# Fitting a minibinder to a helix and strand of ZapA

A tyrosine stands out from one helix of the target, the cell division protein ZapA of Rhodothalassium salexigens. Small nonpolar residues lie beside it, two aspartates follow, and a neighbouring strand carries a histidine.

Target sequence: MGQITLHVNNRPYTLACRDGEEAQLVYLAAYVDDRINELIQKVGQVGEERLLLMTALLLADEMQEMQRGYGVVNADDAADKVTDAARSVEALVERLRQAS

Starting minibinder: MSETYKAQVLDVVLKKKGEEITYSSLRYEDGKYFKSEKEAKKFFEEKYKKYKGVEVVSVIIDNLNGVTPEMAEKIKKNFERQEKNAEEILKQ

Predicted structure:
């Protein structure tokens, strides 16, 4: 069992971790910190707890968007989209045929 | 192919006017690793001599394995911004 100190918004956070997880945690903390700094550019220094909460919510929203994106490429969603597209083409062809 | 390298993450703690200011620094190139925390602290004490009223409180070394070049590049970029943020505070 290891320990790593991470820095987010120039504040230290010491976490316990499994041996070998340190590099991944450092990388993830850097990612989170980058998002916090982008948020500060938009909303200012609104407080550490608020910034962390807002960042967590933004990441959760991104995760939901990724899950919906993966759902679009699965077979059921792809079939629905193909069906919708086919119906749209059929409707267009029917309009063109009647206009002629 | 992901090649990984050993890295040192340095936890740098500075103090000015009773306030602690911290940031992380990355060492991941051959020949640039510190052999001890004492050596690292001396390096940062020399670095911050030019700042009035700044004390280097501690430099802690975390040795990491499994850092890819892609991870290192992103970590380094973030750590450089952390350092710049800390130094802006020191100028106040």
């Amino acid at each position: 069992m290891g320990q790593i100190t991470l820095h987010v918004n120039n504040r230290p956070y010491t976490l316990a971790c499994r041996d070998g997880e340190e590099a991944q945690l450092v990388y993830l903390a850097a990612y989170v910190d980058d998002r916090i700094n982008e948020l500060i550019q938009k909303v200012g220094q609104v407080g550490e707890e608020r910034l962390l909460l807002m960042t967590a919510l933004l990441l959760a929203d991104e995760m939901q968007e990724m899950q919906r994106g993966y759902g679009v490429v699965n077979a059921d969603d792809a079939a629905d989209k193909v069906t919708d597209a086919a119906r749209s083409v059929e409707a267009l062809v029917e309009r063109l045929r009647q206009a002629s | 192919m992901s090649e990984t390298y050993k890295a040192q993450v340095l936890d740098v703690v500075l103090k000015k006017k009773g306030e602690e200011i911290t940031y992380s620094s990355l060492r991941y190139e051959d020949g640039k690793y510190f052999k001890s925390e004492k050596e690292a602290k001396k390096f940062f004490e020399e670095k911050y001599k030019k700042y009035k009223g700044v004390e280097v409180v501690s430099v802690i070394i975390d040795n990491l394995n499994g850092v890819t070049p892609e991870m290192a590049e992103k970590i380094k970029k973030n750590f450089e911004r952390q350092e710049k943020n800390a130094e802006e505070i020191l100028k106040q």

All structures and effects here come from a prediction model, and real binding may differ.

The binder's second helix lies along the target helix, around Tyr27, while its strands reach the target's Ile4, His7 and Asn10. Each design is compared with the working design, the best so far, and its edits are kept only if it improves on it.

## Asp62 to Ile and Ile75 to Thr

Q: The binder's Asp62 rests against the target's Ile4, and its Ile75 against Val26 and Tyr27. What happens with isoleucine at 62 and threonine at 75?

A: Predicted binding is far weaker, and no reliable bound arrangement emerges. Threonine may be too small and polar for the Val26 patch, but either edit could be responsible.

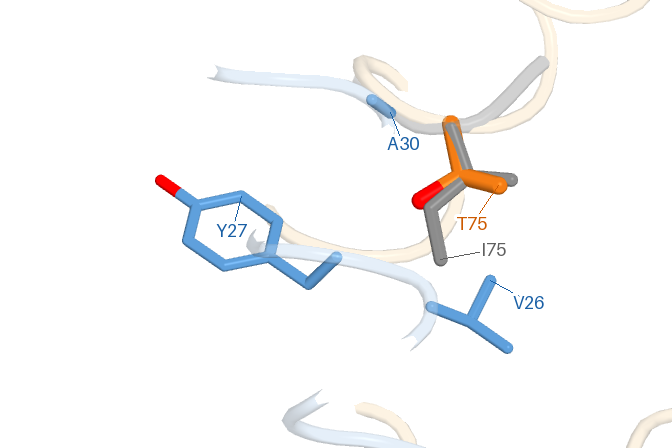
Ile75 to Thr near Val26, Tyr27 and Ala30, with the old side chain gray, the new one orange and target residues blue. The close-ups each come from a single predicted structure, whose polar contacts are dashed; the discussion ignores those that don't recur across predictions.

## Asn78 to Asp and Phe79 to Arg

Q: The binder's Asn78 hydrogen-bonds to the target's Asp33, Asp34 and Ala30 backbone, while Phe79 grazes Val26. How do aspartate and arginine fare in their places?

A: This design is predicted to bind more weakly. Asp78 loses those hydrogen bonds and brings negative charge close to Asp33, while Arg79 only brushes His7 and Val26. Repulsion is plausible, though the edits are not separated.

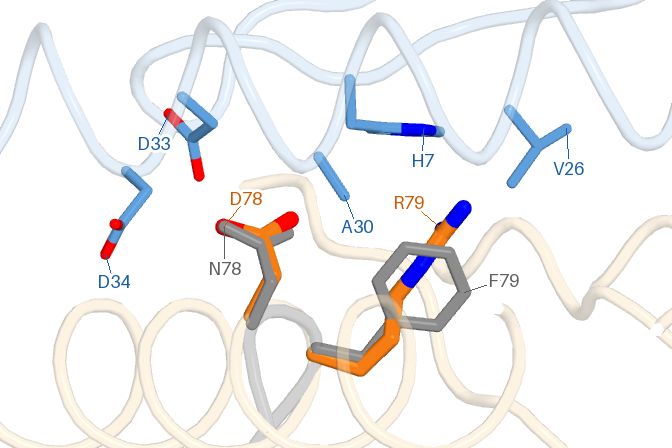
Asn78 to Asp and Phe79 to Arg, with the target's His7, Val26, Ala30, Asp33 and Asp34.

## Thr22 to Ser

Q: On the binder's second strand, Thr22 hydrogen-bonds to the target's His7 and Asn10. What does serine do here?

A: Predicted binding hardly changes. Serine keeps a hydroxyl and still bonds to both residues, so threonine's methyl group seems dispensable.

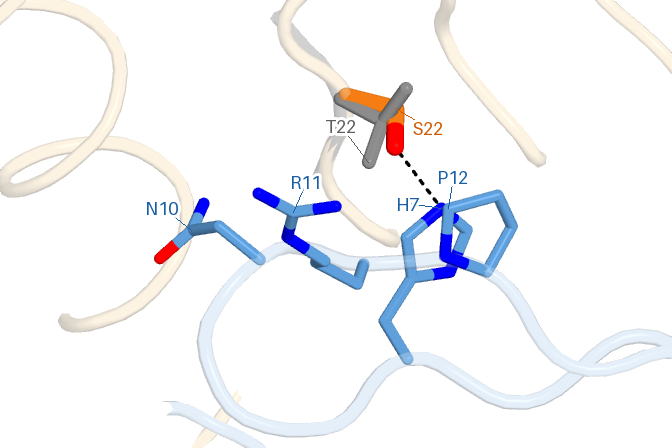
Thr22 to Ser, with the target's His7, Asn10, Arg11 and Pro12.

## Ala7 to Val

Q: Ala7, on the binder's first strand, has no lasting contact with the target. What follows from enlarging it to valine?

A: The prediction stays about level. Valine makes no lasting contact either, which probably explains the indifference.

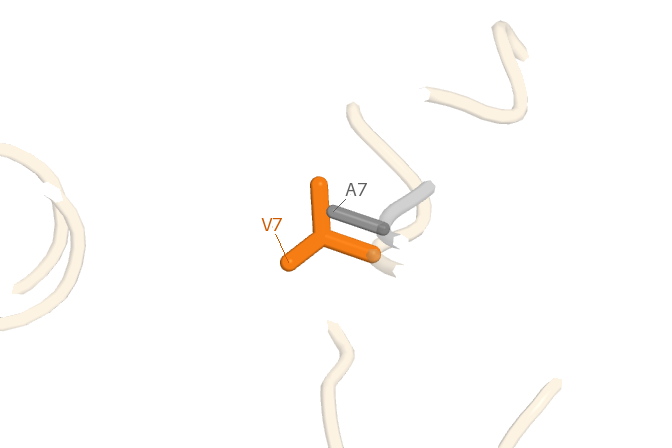
Ala7 to Val, with no target residue near enough to draw.

## Arg81 to Tyr

Q: The binder's Arg81 forms salt bridges with the target's Asp33 and Asp34 and hydrogen-bonds to Asn37. How does tyrosine compare?

A: The two are predicted to bind about equally. Tyr81 gives up the salt bridges but lies against Asn37 and hydrogen-bonds to Gln41. The new contacts may compensate, or the bridges may contribute little.

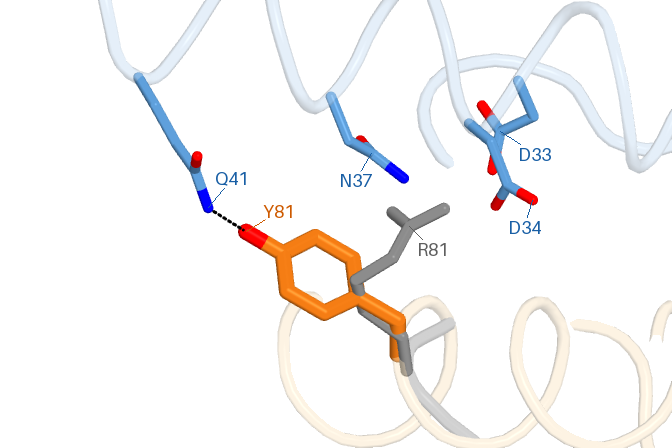
Arg81 to Tyr, with the target's Asp33, Asp34, Asn37 and Gln41.

## Thr22 to Ser and Glu73 to Ala

Q: The binder's Thr22 bonds to the target's His7 and Asn10, whereas Glu73 has no stable partner there. What comes of pairing serine at 22 with alanine at 73?

A: Predicted binding is essentially unchanged. Ser22 again holds both partners, and Ala73 stays clear of the interface.

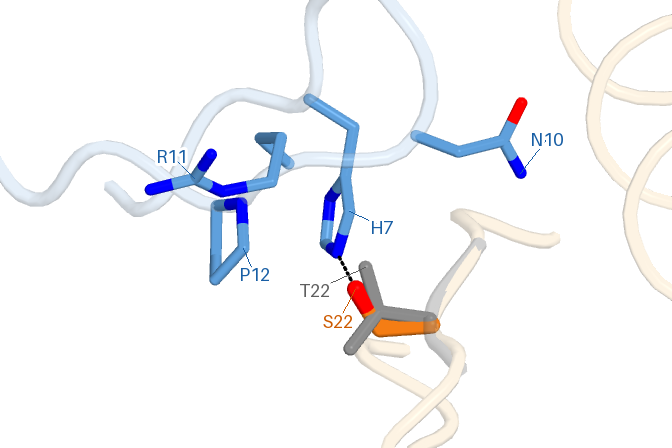
Thr22 to Ser beside the target's His7, Asn10, Arg11 and Pro12.

## Asn78 to Ile

Q: The binder's Asn78 sits against the target's Ala30 and Asp34, bonding to both and to Asp33. What if it becomes isoleucine?

A: The edit is predicted to diminish binding sharply, and the model cannot place the binder with confidence. Isoleucine's side chain offers no hydrogen bonds, so the likely cost is the polar network around the aspartates.

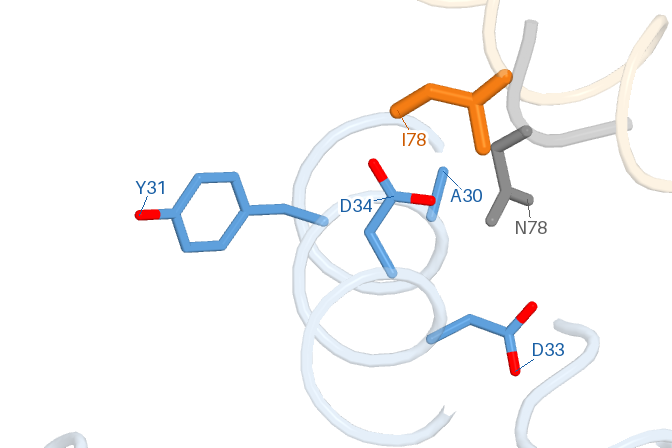
Asn78 to Ile, with the target's Ala30, Tyr31, Asp33 and Asp34.

## Met71 to Leu

Q: Met71, in the binder's second helix, lies across the target's Ala23 and Tyr27. What is the effect of leucine?

A: Predicted binding is weaker. Leu71 keeps Tyr27 but loses Ala23, suggesting that methionine's longer, flexible chain spans the two better.

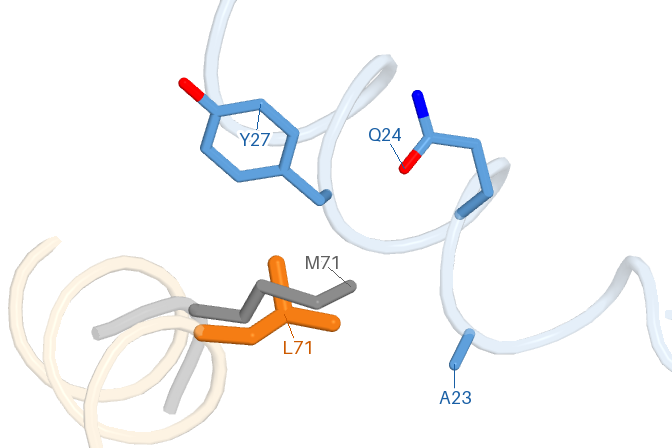
Met71 to Leu, with the target's Ala23, Q24 and Tyr27.

## Phe79 to Ala

Q: The binder's Phe79 only skims the target's Val26. What happens when it is trimmed to alanine?

A: Little changes in predicted binding. Ala79 has no lasting target contact, while the binder's Lys74 gains Tyr31 and a salt bridge to Asp34. The ring apparently adds little to the interface.

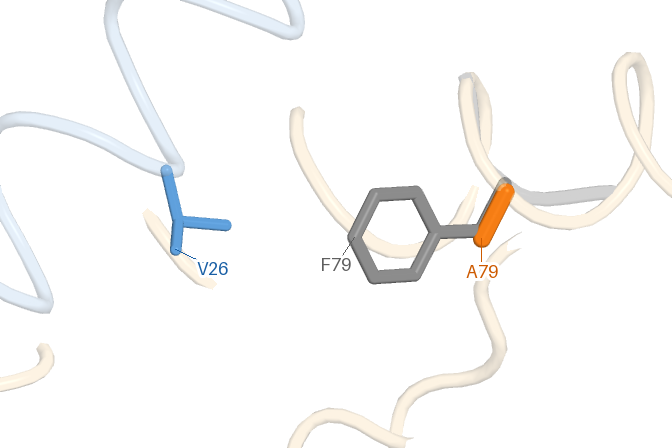
Phe79 to Ala, with the target's Val26.

## Lys74 to Asn

Q: The binder's Lys74 leans on the target's Tyr27. How does the shorter, uncharged asparagine do?

A: It is predicted to bind much the same. Asn74 still reaches Tyr27, so that contact seems to need no charge. The starting sequence remains the working design.

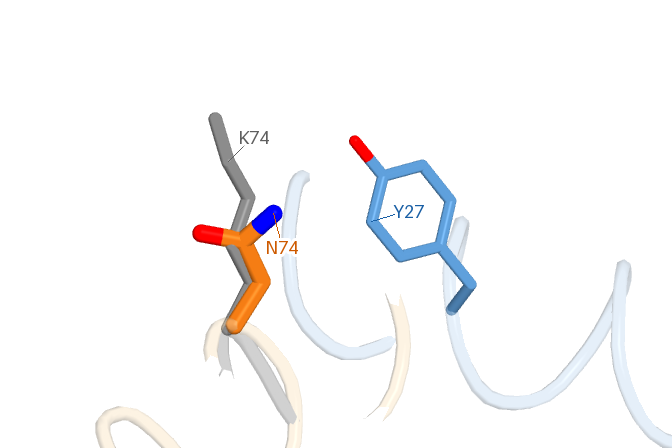
Lys74 to Asn, with the target's Tyr27.

## Ile75 to Tyr

Q: The binder's Ile75 nestles against the target's Val26 and Tyr27. What does tyrosine do there?

A: This edit is predicted to boost binding, and it enters the working design. Tyr75 keeps both contacts and hydrogen-bonds to the backbone of Ala23. The binder's Lys74 also gains Ala30, Tyr31 and a salt bridge to Asp34. A ring that covers the patch while placing a hydroxyl at its edge may explain the gain.

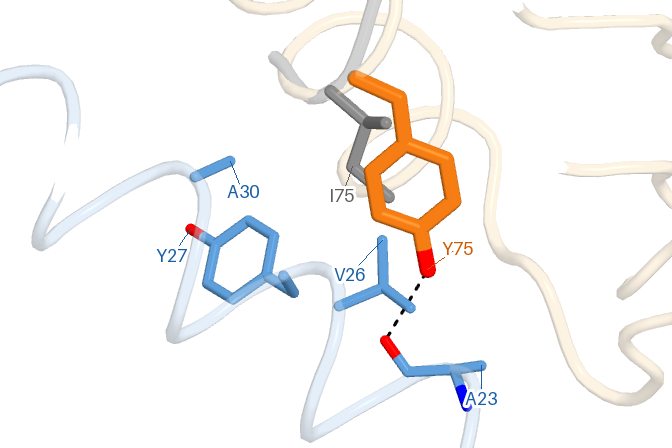
Ile75 to Tyr, with the target's Ala23, Val26, Tyr27 and Ala30.

## Asp62 to Gly and Lys74 to Tyr

Q: The binder's Asp62 touches the target's Ile4, and Lys74 now touches Tyr27, Ala30 and Tyr31 while pairing with Asp34. What about glycine at 62 with tyrosine at 74?

A: Together they are predicted to diminish binding. Gly62 loses Ile4, and the binder's Asp11 loses its packing against Thr5 and His7. Tyr74 keeps lysine's neighbours but trades the salt bridge for a hydrogen bond. A loosened strand or the missing charge could each be the cause.

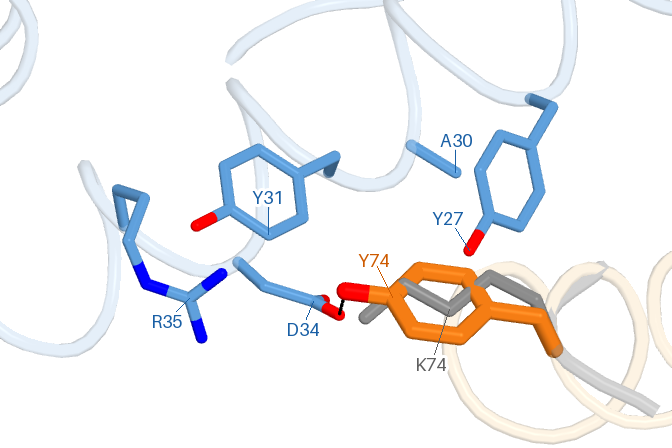
Lys74 to Tyr, with the target's Tyr27, Ala30, Tyr31, Asp34 and Arg35.

## Val9 to Tyr and Thr22 to Ser

Q: In the working design, Val9 scarcely reaches the target's Val26, while Thr22 bonds to His7 and Asn10 and touches Pro12. What follows from tyrosine at 9 and serine at 22?

A: The pair is predicted to bind more tightly, and both edits are kept. Tyr9 fits against Ile4 and Val26 and hydrogen-bonds to His7 and the Thr5 backbone. Ser22 bonds backbone to backbone with Asn10, and the binder's Ser24 picks up a bond to His7. Serine's earlier neutrality hints that Tyr9 helps by bridging the target's strand and helix, but Tyr9 is never tested alone.

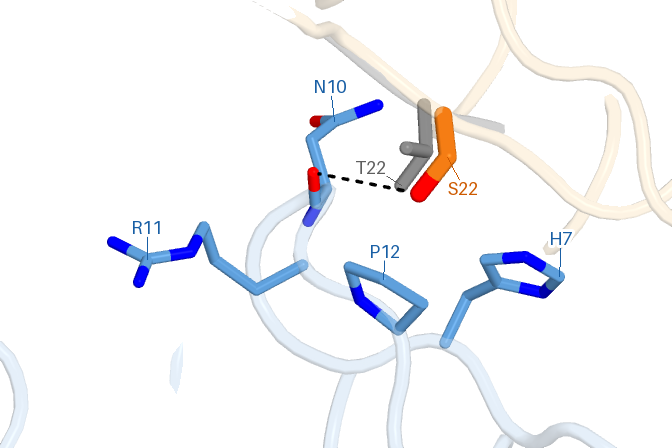
Thr22 to Ser, shown with the target's His7, Asn10, Arg11 and Pro12.

## Ser24 to Gly

Q: Ser24, on the binder's second strand, now hydrogen-bonds to the target's His7. What happens with glycine, which has no side chain?

A: Predicted binding is stronger, and Gly24 joins the working design. Glycine makes only glancing contact with His7, and Tyr9 loses its bond to that residue. However, the binder's Ser22 now bonds to His7, Gln82 bonds to its backbone, and Ile21 meets Asn10. The extra room may let these neighbours settle more favorably.

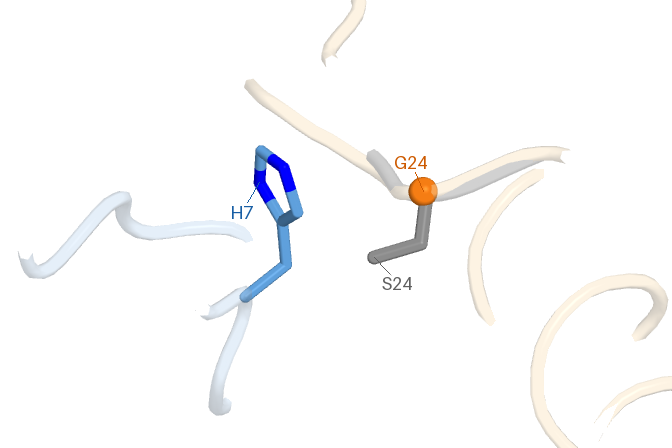
Ser24 to Gly, with the target's His7.

## Asn78 to Met

Q: The binder's Asn78 still bonds to the target's Asp33, Asp34 and Ala30 backbone. How does flexible methionine fare?

A: The design is predicted to bind far more weakly. Met78 touches Ala30 and Asp33 without hydrogen bonds, and the binder's Asp62, Leu64 and Glu70 all lose packing contacts. With isoleucine's result, this suggests that nonpolar bulk cannot replace the amide.

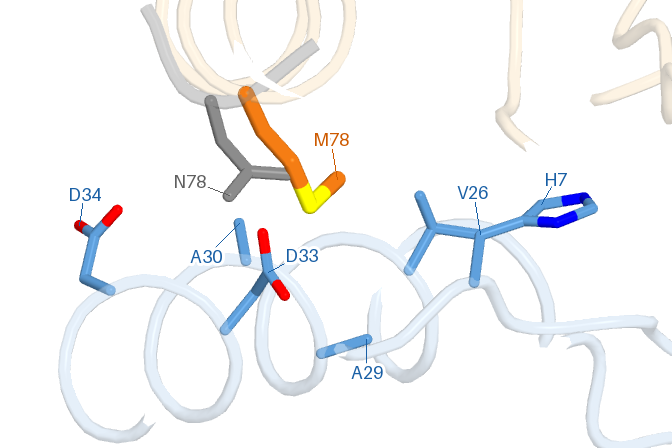
Asn78 to Met, with the target's His7, Val26, Ala29, Ala30, Asp33 and Asp34.

## Tyr75 to Ile

Q: The binder's Tyr75 covers the target's Val26 and Tyr27 and bonds to the Ala23 backbone. What does a return to isoleucine do?

A: Predicted binding holds about steady, so Tyr75 stays. Ile75 keeps the packing without the hydrogen bond. Tyrosine's earlier advantage evidently depends on the rest of the design, and the contacts do not show why.

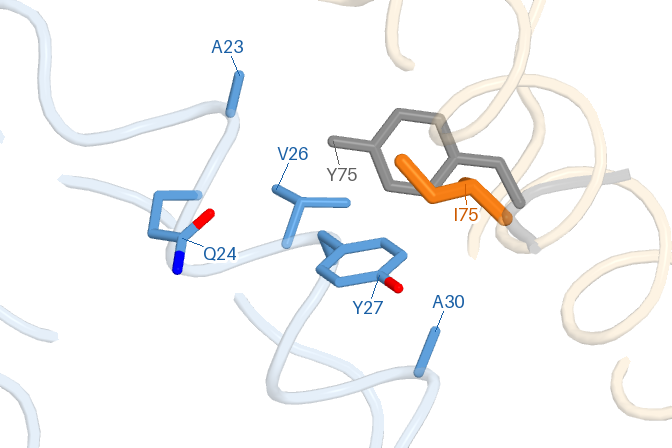
Tyr75 to Ile, with the target's Ala23, Gln24, Val26, Tyr27 and Ala30.

## What this target wants from a binder

The best design carries Val9 to Tyr, Thr22 to Ser, Ser24 to Gly and Ile75 to Tyr. It is predicted to bind far more tightly than the start, with a confidently modelled interface.

Final sequence: MSETYKAQYLDVVLKKKGEEISYGSLRYEDGKYFKSEKEAKKFFEEKYKKYKGVEVVSVIIDNLNGVTPEMAEKYKKNFERQEKNAEEILKQ

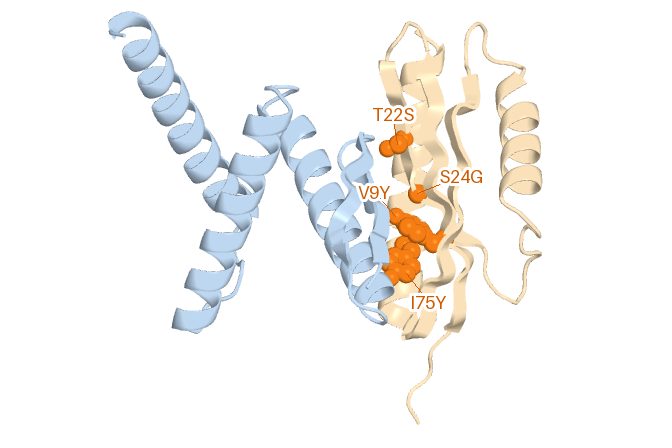
The final complex, with the target pale blue, the binder pale orange and side chains that differ from the start as orange spheres.

The predictions most clearly favor asparagine at binder position 78, a neutral hydrogen-bond donor facing the target's Ala30, Asp33 and Asp34. Over the target's Ala23, Val26 and Tyr27, they favor methionine's reach at 71 and a sizeable hydrophobic side chain at 75, either tyrosine or isoleucine. Along the target's strand, they favor tyrosine at 9 together with serine at 22, and glycine at 24 to leave room beside His7.

Binder positions 7, 73, 74, 79 and 81 each tolerate a substitution. The predictions argue against nonpolar residues at 78, probably negative charge there too, and leucine at 71. Replacing the binder's Asp62 calls for caution, since both designs that do so are predicted to bind more weakly, although each carries another edit.